The target is nucleoside 2-deoxyribosyltransferase from Halarchaeum.

Target sequence: MRLYFAAPLFNPMERSFNADLTAELEDAGHDVFLPQRDGVETVDREFDSEAERMETIFELDREGVVESDAVVAVLDGRVPDEGVMVEIGIAHENDVPVFGLKTDDRVFAPDETLNAMIHGALTTLDDSADALLDTVESRTE

Starting minibinder sequence: MREELARFREEILAYDLEEDSERNREWREYMDELFSRFEDWFDNGGDPDDPYDRYEMLRIIDDIENALHYMKVYGLYTPEMQELYEWLESLR

Modelled complex:
Amino acid sequence: MRLYFAAPLFNPMERSFNADLTAELEDAGHDVFLPQRDGVETVDREFDSEAERMETIFELDREGVVESDAVVAVLDGRVPDEGVMVEIGIAHENDVPVFGLKTDDRVFAPDETLNAMIHGALTTLDDSADALLDTVESRTE
Amino acid sequence: MREELARFREEILAYDLEEDSERNREWREYMDELFSRFEDWFDNGGDPDDPYDRYEMLRIIDDIENALHYMKVYGLYTPEMQELYEWLESLR
């Protein structure tokens, strides 16, 4: 399956987690687009302005989402990543399945549940990398 | 707050992760950076009761707790890490 990996990537721990899970998905036979590895910022390109750079990143990432078979969305953090939220919204509107992963059990309140807009955009939600891998395998078949 | 932060910094960074790996080295370096950002916040006159200063403080706390979470994911979480987590939660 061709997967778009939508995850926060702003610190070494996030990038390491994303790379580890991507490697497991690729070992299972999936073709994974990982933005921190495969994104436009990893290529040697010159841009005329910061605005052009940002527009190019958006257009290529949007196309990557829309053309994928599914999105793997990492929802970890006390507040989910803004970019991931935009990506799952794009995926949902284009009928691209979204496999959510939330390993982080931190909440604002003891009875807090996932935001309805996020929940509505998800196809599945798992609480471990192993469970997500099983979900992706079952949906490939 | 500053005295507790310094104590936790010393305890956490003194912890010897017996399994020397690139992940463990990156975690230690990142934690050292986060503690430094928190100390800089104090040095720049951070006021936890000022809305903008508090927002910055909570962002640093979120980053520290995120890094601690990955120690849970990788099975390297210590009682000292839990104490730090609980102290950070008390600041919210």

All structures and binding outcomes here are computed, and none has been measured.

## Variant 1: E65I, Y70K, Y85D

Calculations indicate that E65I, Y70K and Y85D together disfavor complex formation. In the starting design, binder Glu65 forms a salt bridge with target Arg78, binder Tyr70 lies against target Met13, Glu14 and Phe17, and binder Tyr85 rests on target Arg106. The variant cannot be placed reliably on the target, so its contacts are unknown. Removing an acid and replacing aromatic surfaces with charges may both contribute. The starting design remains the parent sequence.

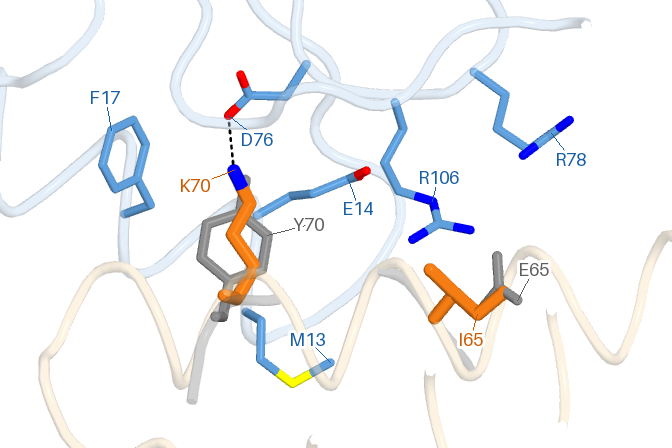
Y70K and E65I near target Met13, Glu14, Phe17 and Arg78, with old side chains gray, new ones orange and target residues blue. Throughout, dashed lines are the polar contacts of just the one model drawn; the discussion ignores those that don't recur across predictions.

## Variant 2: Y30R, N66S, A67E

Predicted engagement of the target wanes sharply with Y30R, N66S and A67E. In the parent, binder Tyr30 covers target Asn11 and Pro12, binder Asn66 hydrogen-bonds to target Asn11, and binder Ala67 grazes target Met13. No dependable arrangement emerges for the variant. The nonpolar proline and methionine are plausibly poor neighbors for the added charges. None of the substitutions is kept.

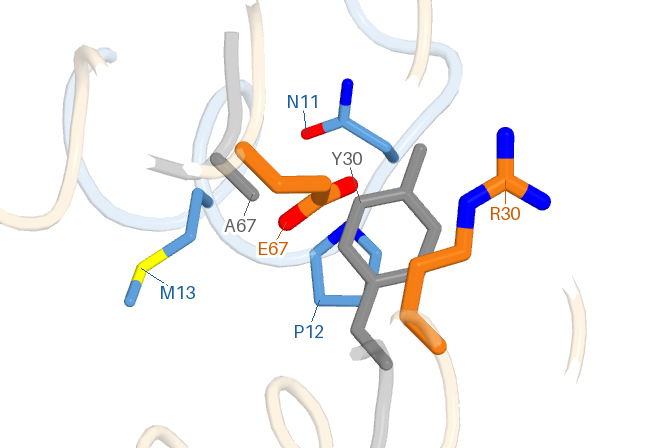
Y30R and A67E beside target Asn11, Pro12 and Met13.

## Variant 3: N66L, Y85M, E89Q

Next to the parent sequence, the variant with N66L, Y85M and E89Q is predicted to bind about equally well. Binder position 66 trades its hydrogen bond to target Asn11 for packing against target Glu14. Binder Met85 leaves target Arg106, and the salt bridges from binder positions 65 and 89 to target Arg78 disappear. The leucine contact and a new hydrogen bond from binder His69 to the backbone of target Thr103 may offset these losses. The parent is retained.

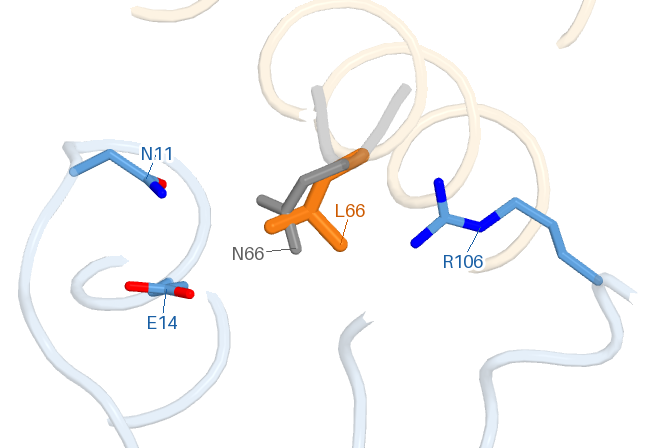
N66L with target Asn11, Glu14 and Arg106.

## Variant 4: D20A, V73Y

In the model, the variant with D20A and V73Y looks like a far better binder than the parent sequence. Binder Val73 contacts target Phe17, whereas Tyr73 also reaches target Thr103. Binder Glu26 and Trp27 now rest against target Pro12, and binder Ala67 against target Met13. The larger ring probably fills space that valine leaves open. Binder position 20 makes no consistent contact before or after, though an indirect contribution cannot be excluded. Both substitutions are carried forward.

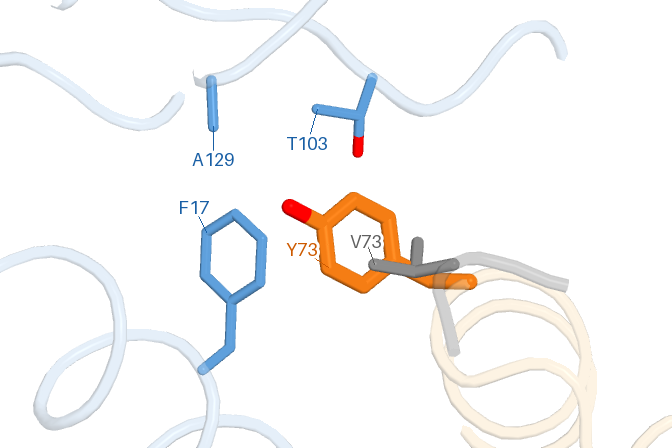
V73Y with target Phe17, Thr103 and Ala129.

## Variant 5: E65Q, E89Y

Calculations indicate that E65Q with E89Y disfavors complex formation. Both binder glutamates pair with target Arg78 in the parent, and Glu65 also makes a backbone hydrogen bond to target Arg106. Neither neutral replacement holds a lasting contact. Packing against target Arg78 passes from binder Arg92 to binder Asp62. Reduced charge complementarity is a plausible cost, although variant 3 tolerates losing the same salt bridges in another setting. The parent stands.

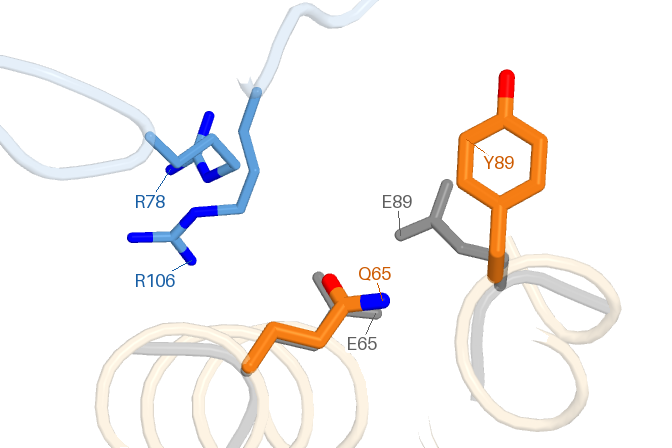
E65Q and E89Y near target Arg78 and Arg106.

## Variant 6: E26F, R92K

With E26F and R92K, modelled engagement of the target falls steeply. Binder Glu26 sits against target Pro12, but Phe26 only brushes target Met13, and binder Lys92 retains little of the arginine's contact with target Arg78. Binder Trp27 and Ala67 lose their packing against target Pro12 and Met13, respectively, while binder Glu65 exchanges its backbone hydrogen bond to target Arg106 for a salt bridge. The bulky ring may unsettle helix 3 of the binder, but its effect cannot be separated from the lysine's. Neither is kept.

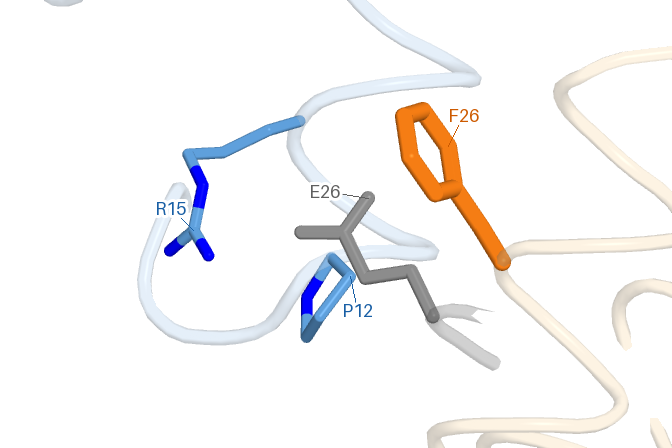
E26F with target Pro12 and Arg15.

## Variant 7: E26Q, H69I

Compared with the parent sequence, the variant with E26Q and H69I is expected to bind far worse. Binder Gln26 still meets target Pro12. Binder His69, however, hydrogen-bonds to target Thr103 and nestles against Thr103 and Asp104, whereas Ile69, whose side chain cannot hydrogen-bond, contacts target Arg106 instead. The binder's Trp27 and Ala67 again lose packing, and its Glu65 loses the backbone hydrogen bond. These losses recur from variant 6, so position 26 may share responsibility with the missing histidine. The parent is unchanged.

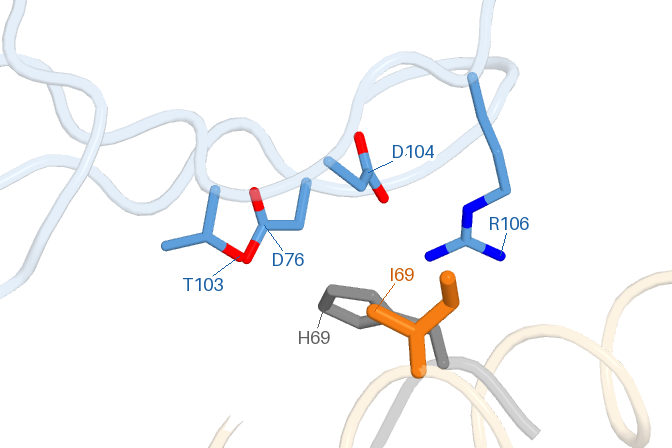
H69I among target Asp76, Thr103, Asp104 and Arg106.

## Variant 8: F8Y, N66D

The variant with F8Y and N66D looks, in the predictions, like a better binder than the parent sequence. Binder Asn66 hydrogen-bonds to target Glu14 in this parent. Asp66 instead fits against target Gly77, hydrogen-bonds to the backbone of target Arg78 and forms a salt bridge with target Arg106. These partners suit a carboxylate and seem to outweigh repulsion from nearby target Asp104. Binder Tyr30 gains a hydrogen bond to target Asn11, and binder Asp62 packs against target Arg78. Binder position 8 has no stable contact either way, making N66D the likelier contributor. Both substitutions enter the parent.

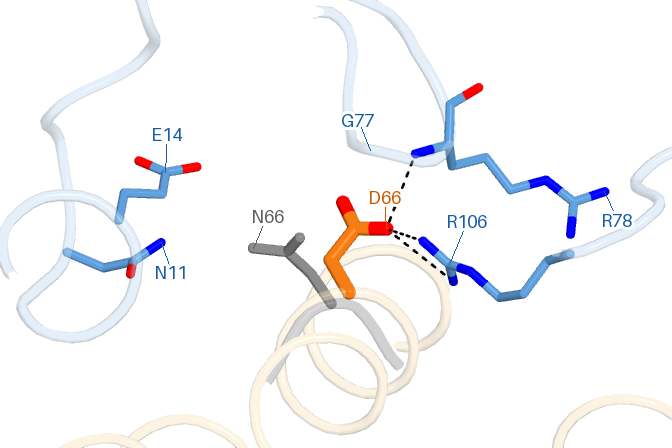
N66D with target Glu14, Gly77, Arg78 and Arg106.

## Variant 9: E26Y, Y70A, Y74F

Calculations indicate that E26Y, Y70A and Y74F strongly disfavor complex formation. The variant has no trustworthy placement, leaving only the parent's contacts as a guide. Alanine at binder position 70 removes the ring covering target Met13, Glu14 and Phe17. Binder Phe74 lacks the hydroxyl that hydrogen-bonds to target Asp20, and binder Tyr26 adds bulk where glutamate meets target Pro12. Any of these could matter, and none is kept.

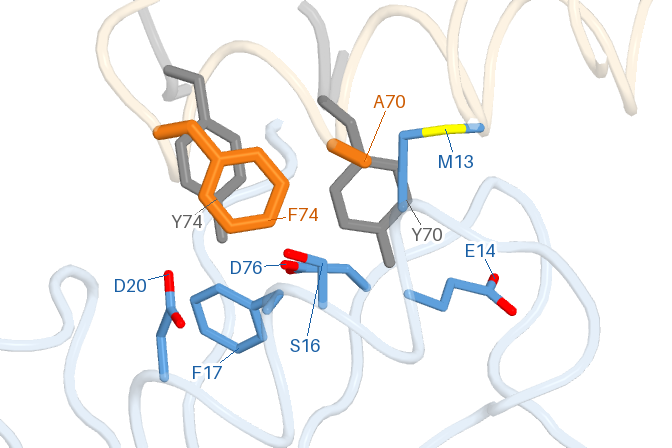
Y74F and Y70A near target Met13, Glu14, Phe17 and Asp20.

## Variant 10: D62E, E89D

Predicted engagement by the variant with D62E and E89D wanes. Binder Asp62 and Glu89 both form salt bridges with target Arg78. The longer Glu62 only skims target Arg78, Val79 and Arg106, and the shorter Asp89 keeps no regular contact. The hydrogen bonds from binder Tyr30 to target Asn11 and from binder Glu65 to target Arg106 also go. Since charge is conserved, side-chain reach appears to matter here. The parent is retained.

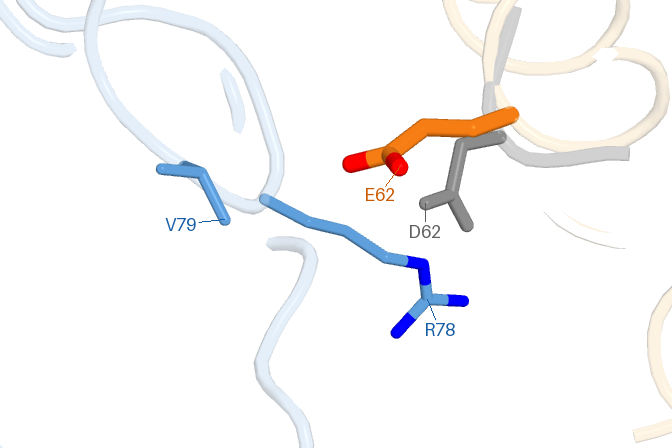
D62E beside target Arg78 and Val79.

## Variant 11: E18F, M71L

Next to the parent sequence, the variant with E18F and M71L is computed to bind about as well. Binder position 18 makes no sustained contact as either residue, and binder Leu71 leans on target Met13 as Met71 does. Either nonpolar side chain seems adequate for that contact. Neither substitution is adopted from this variant.

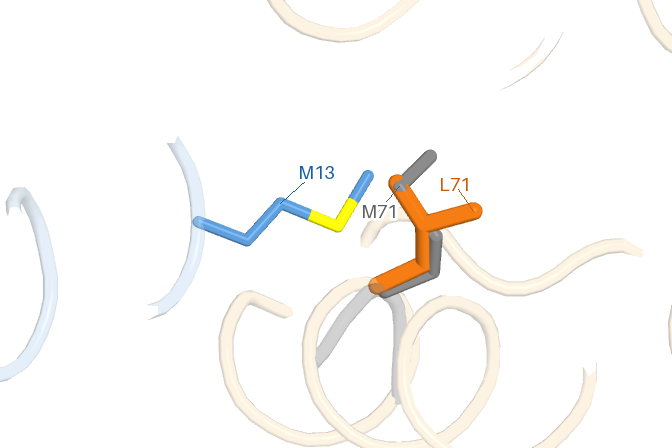
M71L beside target Met13.

## Variant 12: R23K, R92E

As modelled, the variant with R23K and R92E looks like a far worse binder than the parent sequence. Binder Lys23 preserves the salt bridge to target Asp20 and adds contact with target Ser16, while binder Glu92 turns a like-charge approach to target Arg78 into a salt bridge. These local contacts do not explain the result.

Elsewhere, binder Tyr30 loses its hydrogen bond to target Asn11, binder Met31 leaves target Met13, and binder Asp66 approaches the similarly charged target Glu14. Binder Glu65 swaps its backbone hydrogen bond to target Arg106 for a salt bridge. This suggests an unfavorable shift across the interface, and the parent stands.

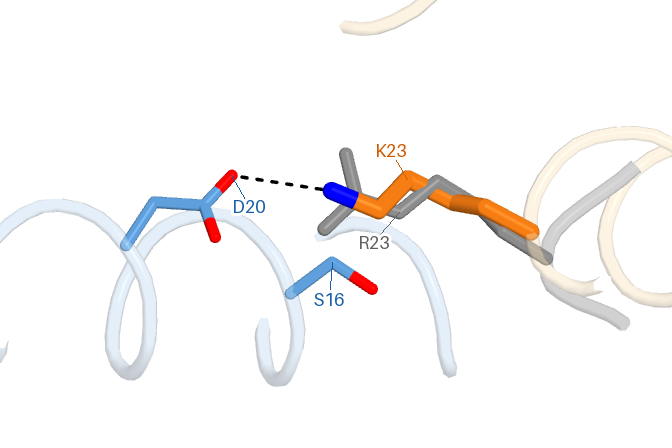
R23K with target Ser16 and Asp20.

## Variant 13: E26W, Y85A

According to the calculations, E26W with Y85A greatly disfavors complex formation. Binder Trp26 maintains contact with target Pro12, but binder Trp27 loses its packing against target Pro12 and Ser16, and binder Tyr30 its hydrogen bond to target Asn11. Binder Ala85 gives up the tyrosine's contact with target Arg106. The large indole may displace its neighbors, with the truncation possibly adding to the cost. Neither is kept.

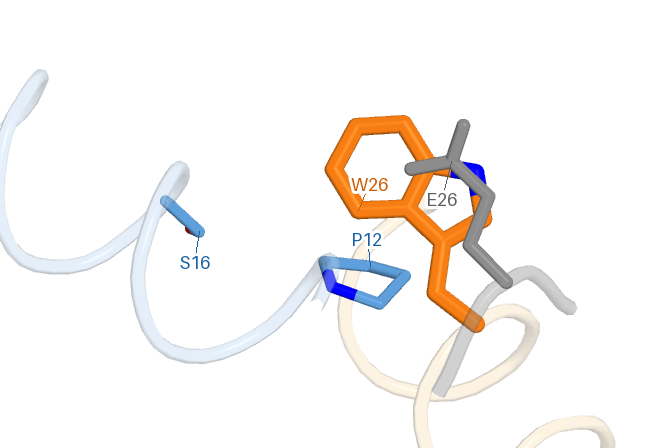
E26W near target Pro12 and Ser16.

## Variant 14: D16S, E18F, N24Y

Computed engagement of the target intensifies with D16S, E18F and N24Y. None of these binder positions contacts the target consistently before or after, and the gain at the interface is limited to binder Arg23 settling against target Ser16. The contacts therefore explain little, though an indirect effect on binder helices 2 and 3 is possible. E18F also appears in the neutral variant 11, which hints that it is not sufficient alone. All three substitutions are carried forward.

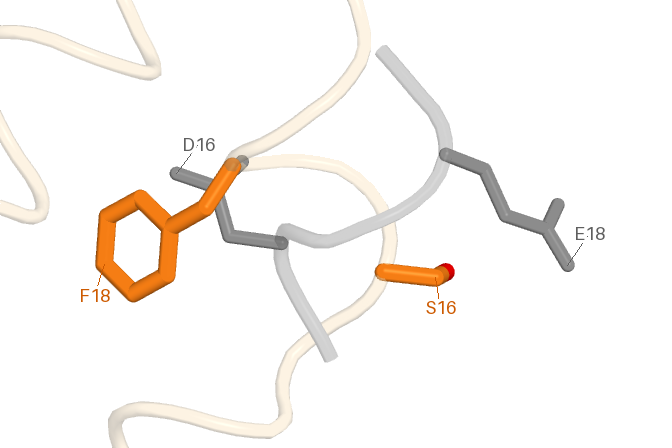
D16S and E18F on the binder, with no target residue close enough to draw.

## Variant 15: R25K, M71L, W87F

Relative to the parent sequence, the variant with R25K, M71L and W87F is predicted to bind about equally well. Binder positions 25 and 87 lack persistent target contacts in both designs. Binder Leu71 sits more fully against target Met13 than Met71 does in this parent, without evident benefit, in keeping with variant 11. The parent is unchanged.

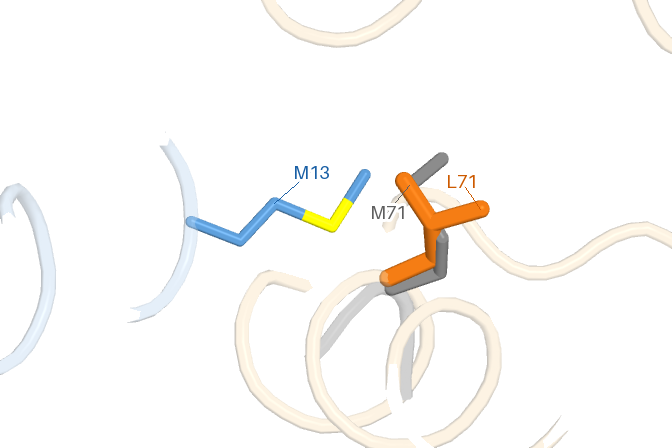
M71L with target Met13.

## Variant 16: Y70A, E89G

The variant with Y70A and E89G looks like a worse binder than the parent sequence in the model. Binder Ala70 still touches target Met13 but no longer covers target Glu14 and Phe17, and binder Gly89 cannot form the salt bridge to target Arg78. Binder Asp62 loses its packing against that arginine, and binder Asp66 lets go of target Gly77 and the Arg78 backbone. Removing these side chains seems to loosen the seating of binder helix 4. Neither substitution is kept.

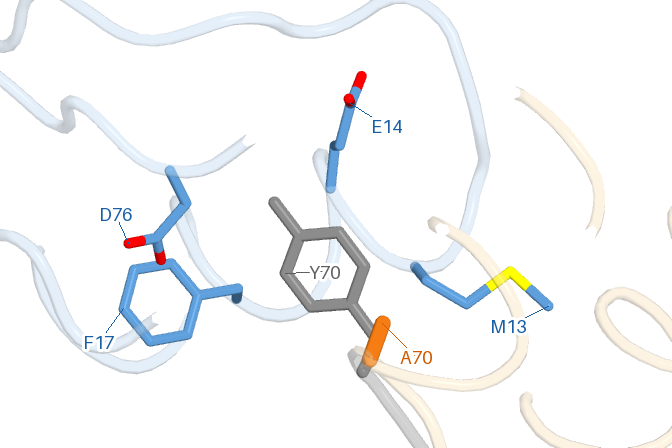
Y70A with target Met13, Glu14, Phe17 and Asp76.

## Variant 17: E26G, E65D, Y85K

Calculations indicate that E26G, E65D and Y85K disfavor complex formation. Binder Gly26 scarcely reaches target Pro12, and binder Lys85 replaces packing against target Arg106 with a positive charge near target Arg78. Binder Asp65 keeps the Arg78 salt bridge and adds a salt bridge and backbone hydrogen bond to Arg106. Binder His69 also gains contact with target Arg106, and binder Tyr74 hydrogen-bonds to the backbone of target Ser16.

However, binder Asp62 and Asp66 lose the same contacts as in variant 16, and Asp66 nears target Glu14. Lost packing and charge repulsion presumably outweigh the gains. The parent is retained.

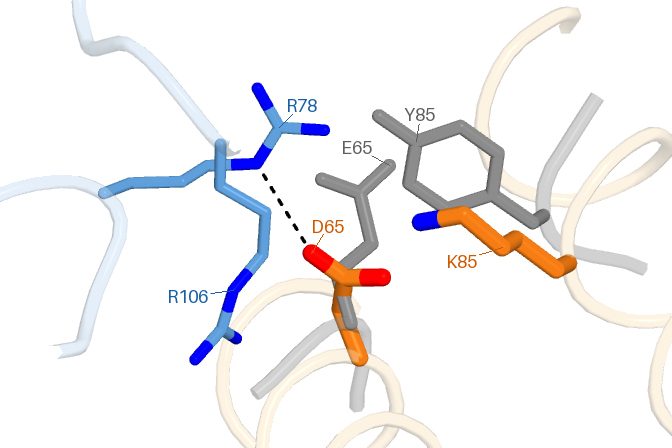
E65D and Y85K near target Arg78 and Arg106.

## The resulting design

The best design overall is variant 14, which carries F8Y, D16S, E18F, D20A, N24Y, N66D and V73Y and is predicted to bind far better than the starting design.

Final sequence: MREELARYREEILAYSLFEASERYREWREYMDELFSRFEDWFDNGGDPDDPYDRYEMLRIIDDIEDALHYMKYYGLYTPEMQELYEWLESLR

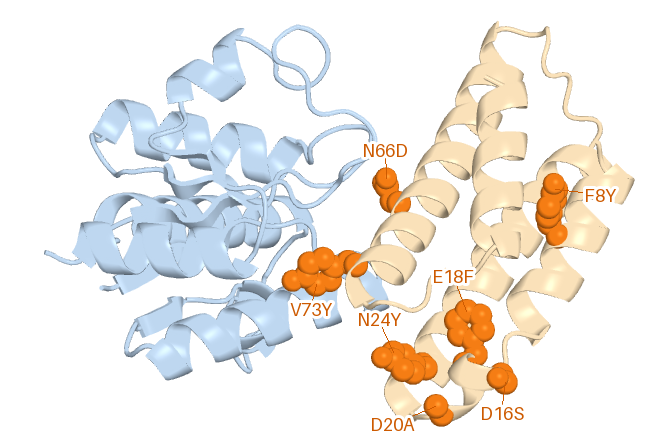
The whole final complex, with the target pale blue, the binder pale orange and side chains that differ from the start as orange spheres.

## What the predictions favor

Along the target's stretch from Asn11 to Phe17, the predictions favor aromatic coverage by binder Trp27, Tyr30, Tyr70 and Tyr73, with Tyr73 also reaching target Thr103. The binder's nonpolar Met31 and Ala67 meet target Met13, while binder position 71 accepts methionine or leucine. Polar contacts flank this packing: binder Arg23 and Tyr74 pair with target Asp20, and binder His69 with target Thr103.

Near target Arg78 and Arg106, the predictions favor acids of suitable length: aspartate at binder positions 62 and 66, and glutamate at 65 and 89. Binder Asp66 engages both loop backbone and an arginine side chain, while binder Tyr85 and Arg92 add packing.

Because substitutions are tested in groups, individual preferences remain inferences. The predictions argue against replacing binder Glu26, since every variant that does so fares worse. They also discourage removing the ring of binder Tyr70 or the hydrogen bond of binder His69, and placing charges at binder positions 30, 67 or 85. Added salt bridges to the target's arginines are not favored when they come at the expense of the surrounding packing and hydrogen bonds.